# A minibinder against a DUF2018 domain-containing protein

The site on this DUF2018 domain-containing protein posed a problem of mixed chemistry. Its loops presented tyrosine, leucine and proline close to an arginine and several acids, so a binder had to cover nonpolar surface without stranding charged groups away from water. All structures and binding effects described here came from computation, and none was measured.

Target sequence: MITFNFDKEYTTTPYARNEEHDKEKNGKDFEENYLSKWINEKREVLIKVDNLELPFSDSFVDASFCKLIRQDKELFNKYIKIDDKTEDEKDLLNTIKEVLARQ

Starting minibinder, 93 residues: MTRKEQLLENLKKAAELLLEAAEEYGSEELRDAGETARDVYNEVAAKPDEPTPRRTLVKLIKVADVADQQYQAGFKVPNLDKWAAAIFRFIGQ

The two are predicted to dock like this:
Amino acid sequence: MITFNFDKEYTTTPYARNEEHDKEKNGKDFEENYLSKWINEKREVLIKVDNLELPFSDSFVDASFCKLIRQDKELFNKYIKIDDKTEDEKDLLNTIKEVLARQ
Amino acid sequence: MTRKEQLLENLKKAAELLLEAAEEYGSEELRDAGETARDVYNEVAAKPDEPTPRRTLVKLIKVADVADQQYQAGFKVPNLDKWAAAIFRFIGQ
């Protein structure tokens, strides 16, 4: 199992849905180049979030985590684990639940 | 035009669209977002030479989130997603 620290290895400001919002660090990019890549490679990943400067937006989460969960929740959960120790991790998990519930 | 002047113009238009849609749809979520956009407008306009505080950036995220998600919530407000994108681009400065 690989440990991936989101705020150190990707961004401390996960607000953007796609390249229209931020050309480099956005939910579409994270989904395509990290989450989907790990799932396709059958790589188990623990995601940690220690210290964000800005919280995850609903838009980022919708385009990344929630997109894949809606496509295949069992497959997502098989490979992607989100830790639940820090406030930022708990906020992320809650945001995922809230965004999924709005559909 | 400066980045903050552009933000203020975008917030004014976003607030108008959100509040108008709130009346049309009877939506407290849209009204809260529109009122928040007006509050942020006033906060930024009052101190144009100061860095935007984190608490104000969090409010901007919330407004942009509502505007960006209005499509998925069944509210079809023309151009609101365009203004959401402009707000998000300011946050990333």

The binder met the site with its third and fourth helices. Each candidate was made from the template, meaning the best design up to that point, and compared with it.

## Helix 3 along the target's loops

The first candidate combined R to E at position 54, in helix 3, with G to L at position 92, in helix 4. R54 had hydrogen-bonded to the backbone of target E53, and the G92 backbone to target Y15. Predicted affinity was far lower, and the complex could not be modelled reliably. An acid near E53 or added bulk near Y15 could have been responsible, but the two were not separated.

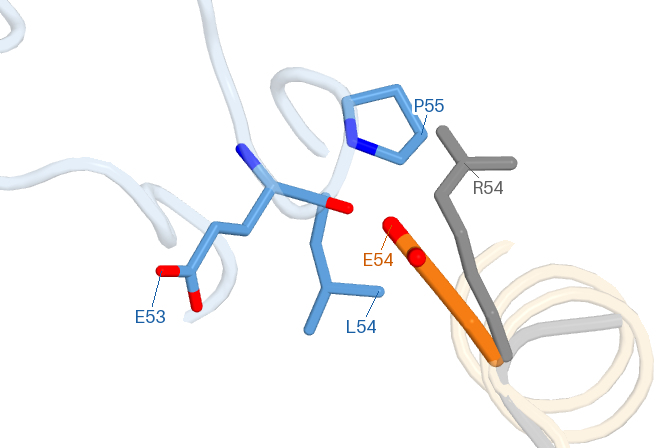
R to E at position 54, laid onto the template's pose, with the old side chain gray, the new one orange, and target E53, L54 and P55 blue. In every panel, a dashed line is a polar contact in that particular model; a bond that most other predictions lack is treated as absent in the text.

R to F at position 54 replaced the same partner of the target's E53 backbone, this time alone. Predicted affinity was lower. The ring lay against target L54 and P55, while binder I61 traded target Y15 for P55 and G92 lost its bond to Y15. The new packing apparently did not repay the lost hydrogen bonds.

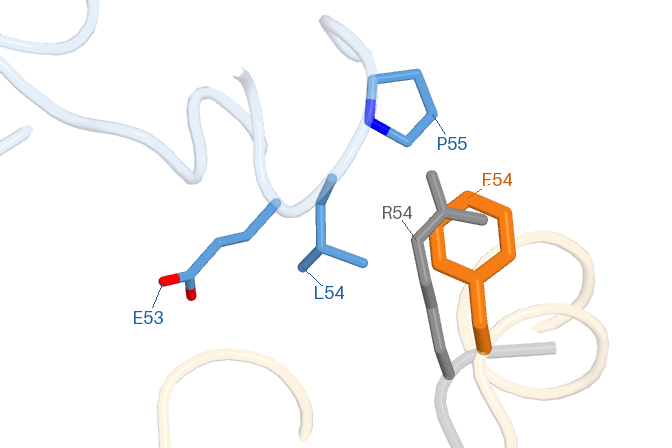
R to F at position 54, beside target E53, L54 and P55.

Further along helix 3 came D to Y at position 68. The aspartate had rested against target R17, formed a salt bridge with it, and hydrogen-bonded to target S59. This candidate had far lower predicted affinity. Tyrosine still touched R17 but made neither polar interaction, a likely cause of the drop, and binder R89 lost its bond to the backbone of target E20.

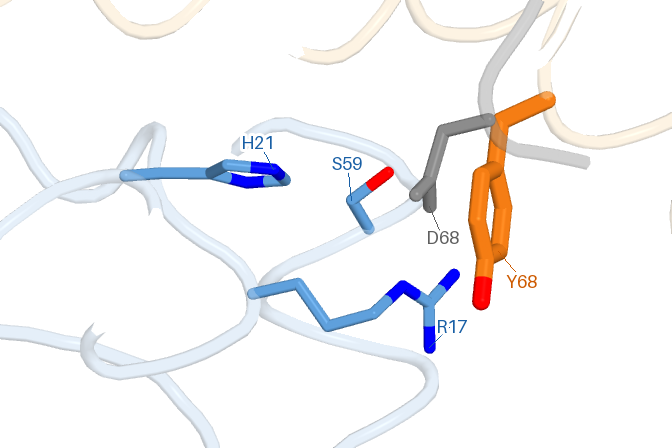
D to Y at position 68, with target R17, H21 and S59.

## Around target Y15 and D58

One candidate paired I to W at position 61 with F to Y at position 88. I61 had sat against target Y15, L54 and S57, and F88, in helix 4, against Y15, H21 and S59. Predicted affinity came out far lower, with no dependable binding geometry. The larger side chains may have crowded this region, though neither could be blamed individually.

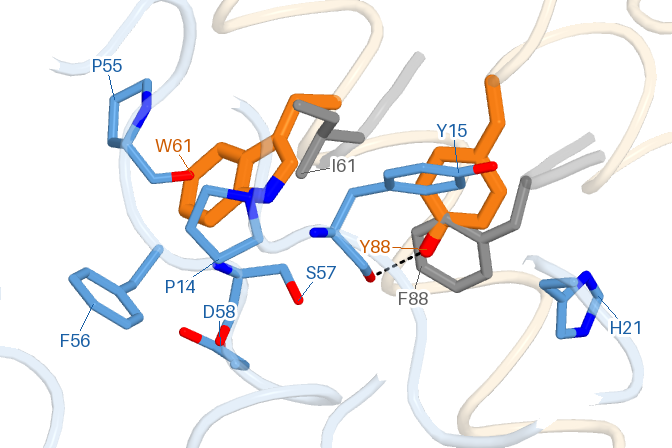
I to W at position 61 and F to Y at position 88, among target residues including Y15, H21, P55 and S57.

Another combined I to N at position 61 with Q to L at position 69, changing both that packing isoleucine and a helix 3 glutamine hydrogen-bonded to target D58 and R102. The result was far lower predicted affinity and an uncertain placement of the binder. An amide would plausibly suit target Y15 and L54 poorly, but the leucine may also have contributed.

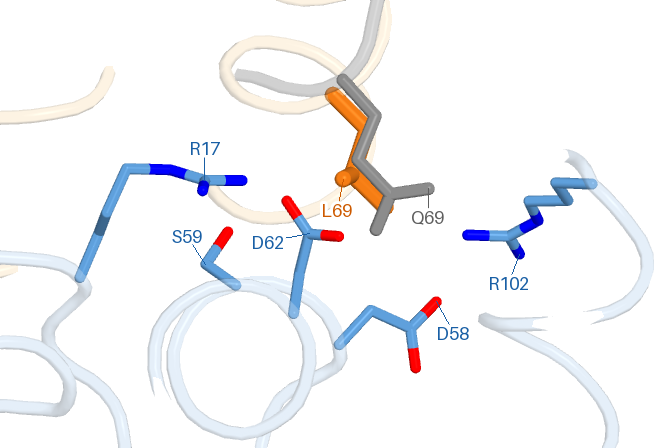
Q to L at position 69, with target R17, D58, S59, D62 and R102.

Q to M at position 69 changed only the glutamine that bonded to target D58 and R102. Predicted affinity was higher, and this became the template. Methionine lay against target D58 and D62, and binder E29 gained a salt bridge with R102. The flexible chain probably fitted the target helix while leaving its arginine available to a charged partner.

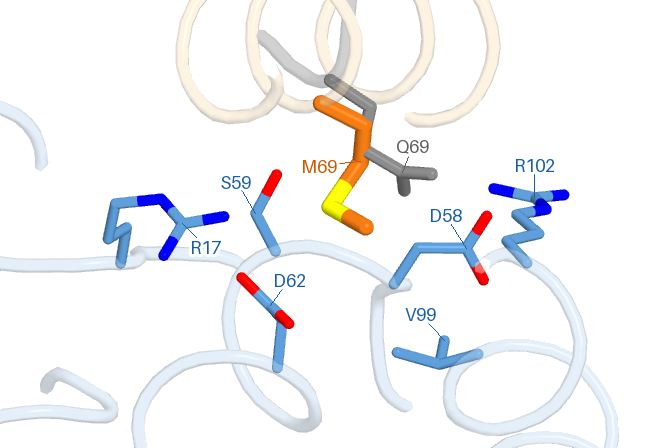
Q to M at position 69, near target residues including D58, D62 and R102.

## Facing the loop from Y15 to H21

I to V at position 91 shortened a helix 4 side chain that touched target Y15. Predicted affinity was essentially unchanged, and the template kept isoleucine. Valine still reached Y15, suggesting that the extra carbon mattered little.

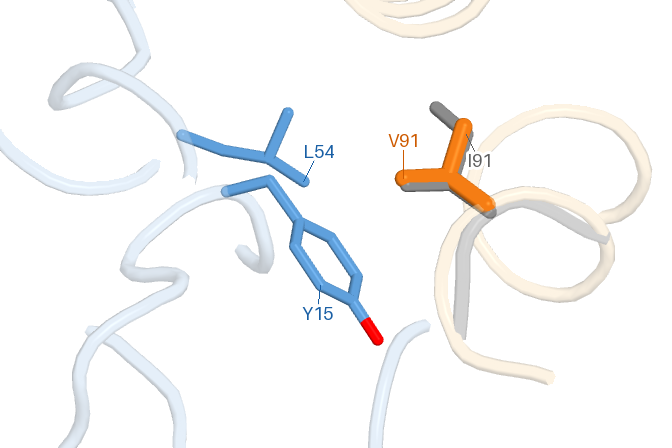
I to V at position 91, with target Y15 and L54.

In helix 3, Q to W at position 72 enlarged a residue lying against target R17. This left predicted affinity about the same and was not retained. Tryptophan also contacted R17, with no evident benefit from its rings.

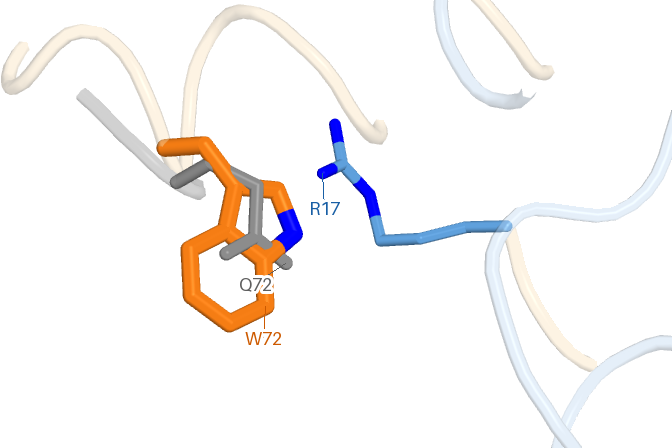
Q to W at position 72, beside target R17.

F to R at position 88 put a charge where the ring had met target Y15, H21 and S59. Predicted affinity was far lower. Arginine still touched Y15 and H21 and hydrogen-bonded to S59, but binder E29, M69 and R89 lost their contacts with target R102, D58 and H21, respectively. Partly burying a charge probably cost more than the hydrogen bond returned.

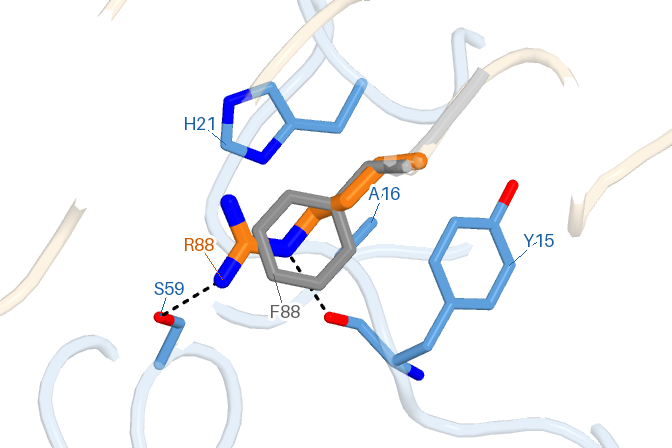
F to R at position 88, with target Y15, A16, H21 and S59.

Y to T at position 71 altered a helix 3 residue that had no persistent contact with the target. The candidate showed higher predicted affinity and became the template, now carrying M69 and T71. Threonine made no lasting contact either, while binder E29 lost its salt bridge to target R102 and Q72 left target R17. The contacts did not explain the gain.

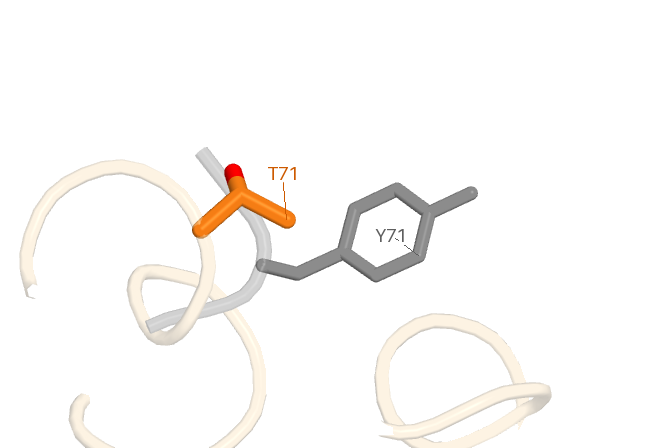
Y to T at position 71, with the old binder laid onto the new pose and no target residue near enough to draw.

R to E at position 89 reversed the charge of a helix 4 residue that bonded to the target's E20 backbone and leaned on H21. Lower predicted affinity followed. The glutamate did not engage the target, perhaps because E20 repelled it. Binder G92 also lost its bond to target Y15, although I61 and Q72 picked up target P55 and R17.

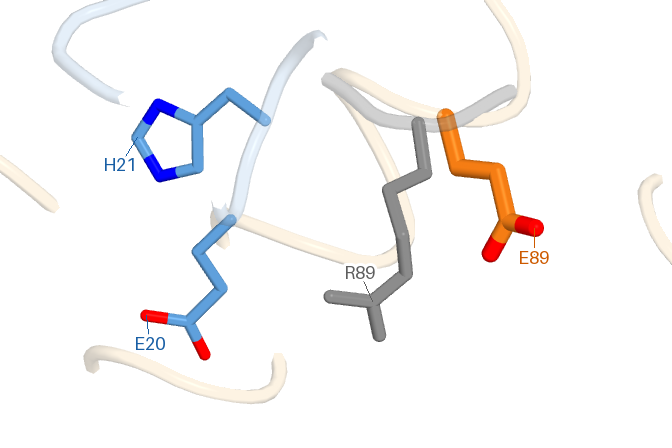
R to E at position 89, with target E20 and H21.

D to S at position 68 removed the carboxylate that paired with target R17 and bonded to S59. Predicted affinity was lower. Serine hydrogen-bonded to both, also reaching R17 through its backbone, while binder A85 lost contact with target E20. Neutral hydrogen bonds seemed only a partial substitute for the salt bridge.

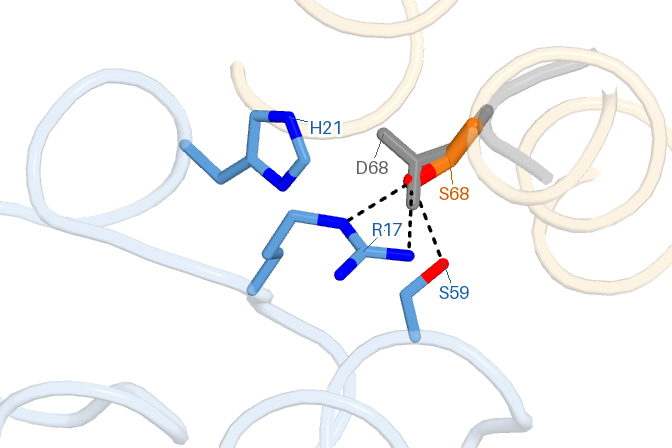
D to S at position 68, with target R17, H21 and S59.

D to I at position 68 offered the same target R17 and S59 a branched hydrocarbon. Here predicted affinity was far lower. Isoleucine only grazed R17, H21 and S59, and binder A85 and R89 lost their contacts with target E20 and H21. It likely left the polar groups unsatisfied and disturbed the fit of helix 4.

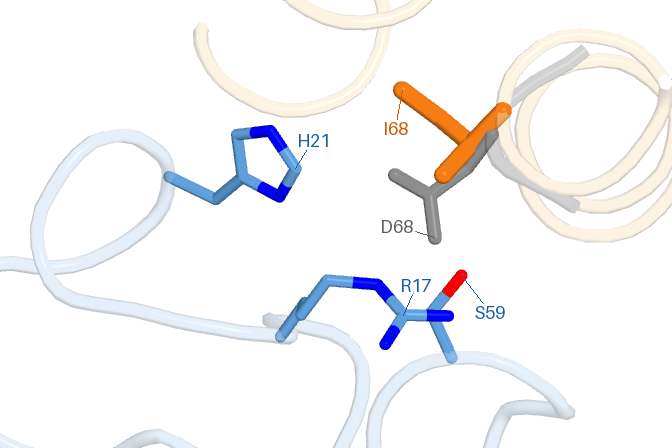
D to I at position 68, with target R17, H21 and S59.

## Helix 3 from target P55 to R17

V to F at position 58 enlarged the side chain resting on target P55. The mutation gave lower predicted affinity, even though phenylalanine reached both L54 and P55 on the target and binder E29 regained its salt bridge to target R102. The contacts gave no clear reason, though the ring may have been too bulky.

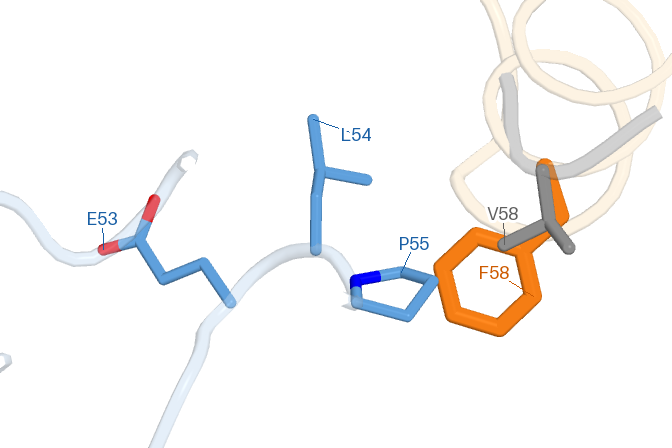
V to F at position 58, with target E53, L54 and P55.

D to Q at position 68 exchanged the acidic partner of target R17 and S59 for a longer, neutral amide. Predicted affinity was far lower. Glutamine touched R17 and hydrogen-bonded to R17, H21 and S59, yet binder A85 and R89 lost the same contacts as with isoleucine. Both charge and size appeared to matter: every replacement lost the salt bridge, and only the small serine, which cost least, preserved the bond from R89 to target E20.

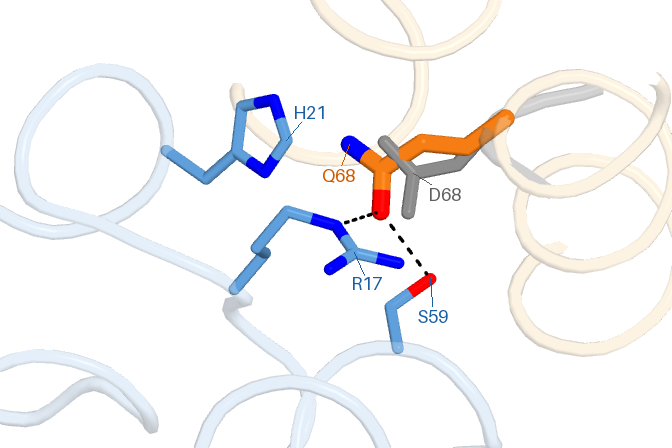
D to Q at position 68, with target R17, H21 and S59.

L to K at position 57 came together with W to I at position 83. L57 had contacted target L54, whereas W83, in helix 4, had no regular partner on the target. Predicted affinity was higher, and both mutations entered the template. Lysine kept the L54 contact, presumably through its hydrocarbon stem, and I83 stayed off the interface. Binder I61, D68 and Q72 gained packing against target P55, S59 and R17, respectively, while R89 left target H21. Helix 3 may have settled more closely, but neither mutation could be credited alone.

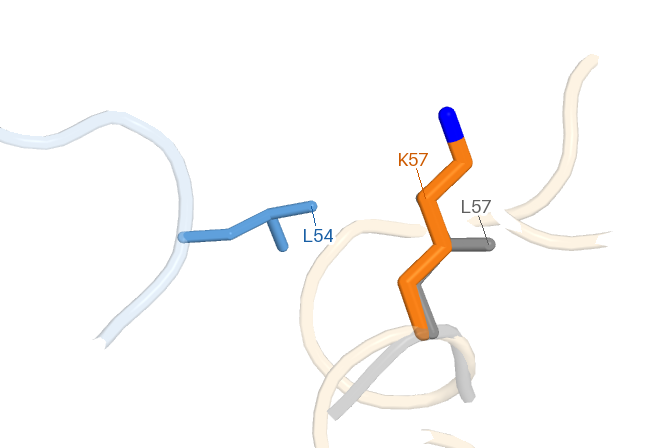
L to K at position 57, beside target L54.

T to N at position 56 changed a helix 3 residue without a stable target contact. Predicted affinity hardly moved, and threonine stayed. Asparagine found no partner either, which probably explained the indifference.

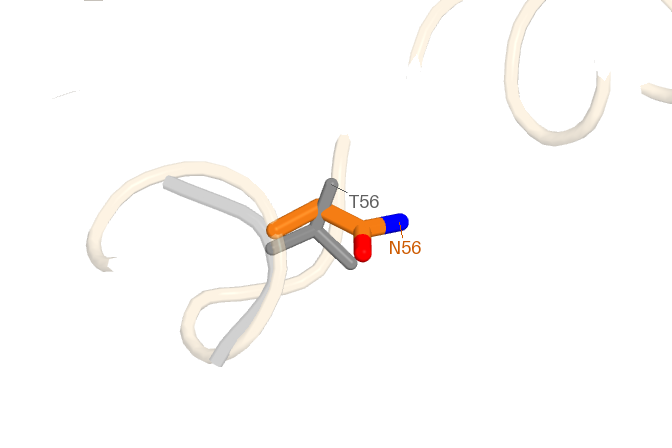
T to N at position 56, with no target residue near enough to draw.

Q to D at position 72 placed an acid where glutamine had touched target R17. Predicted affinity remained about level, so the template stood. The aspartate sat near the like charge of target D62. Binder I61 and D68 lost packing with target P55 and S59, while R89 regained target H21, changes that may have been minor or offsetting.

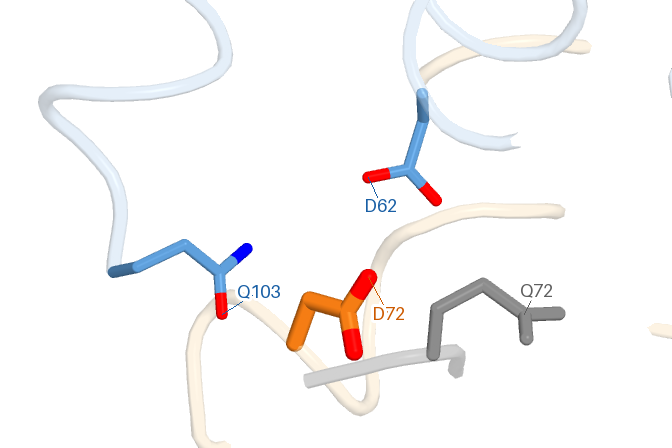
Q to D at position 72, with the old binder laid onto the new pose, near target D62 and Q103.

## The whole interface

The best design carried K57, M69, T71 and I83, and its predicted affinity was far higher than that of the start, with a confidently modelled interface.

Final sequence: MTRKEQLLENLKKAAELLLEAAEEYGSEELRDAGETARDVYNEVAAKPDEPTPRRTKVKLIKVADVADMQTQAGFKVPNLDKIAAAIFRFIGQ

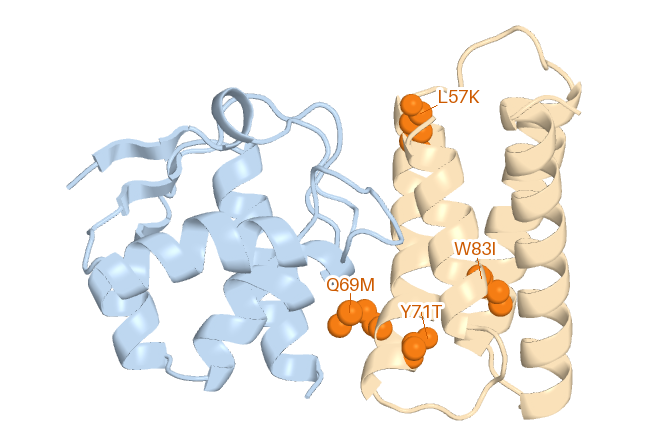
The final complex, with the target pale blue, the binder pale orange, and side chains that differ from the start as orange spheres.

The predictions favored a short acid at binder position 68, paired with target R17 and S59, together with nonpolar packing by I61 and F88 around target Y15. They preferred valine to phenylalanine at 58, and methionine to glutamine at 69, against target D58 and D62. Arginines at 54 and 89 were favored, each bonding to the backbone of an acidic target residue. Binder D65 hydrogen-bonded to target D58 and S59 but was never varied.

Position 91 accepted isoleucine or valine, and positions 56 and 72 tolerated the mutations tried. T71 and the pair K57 and I83 raised predicted affinity without new target contacts of their own. The models argued against neutral and especially larger residues at 68, arginine at 88, an acid at 89, and aromatic rings at 54 or 58, even where these added contacts.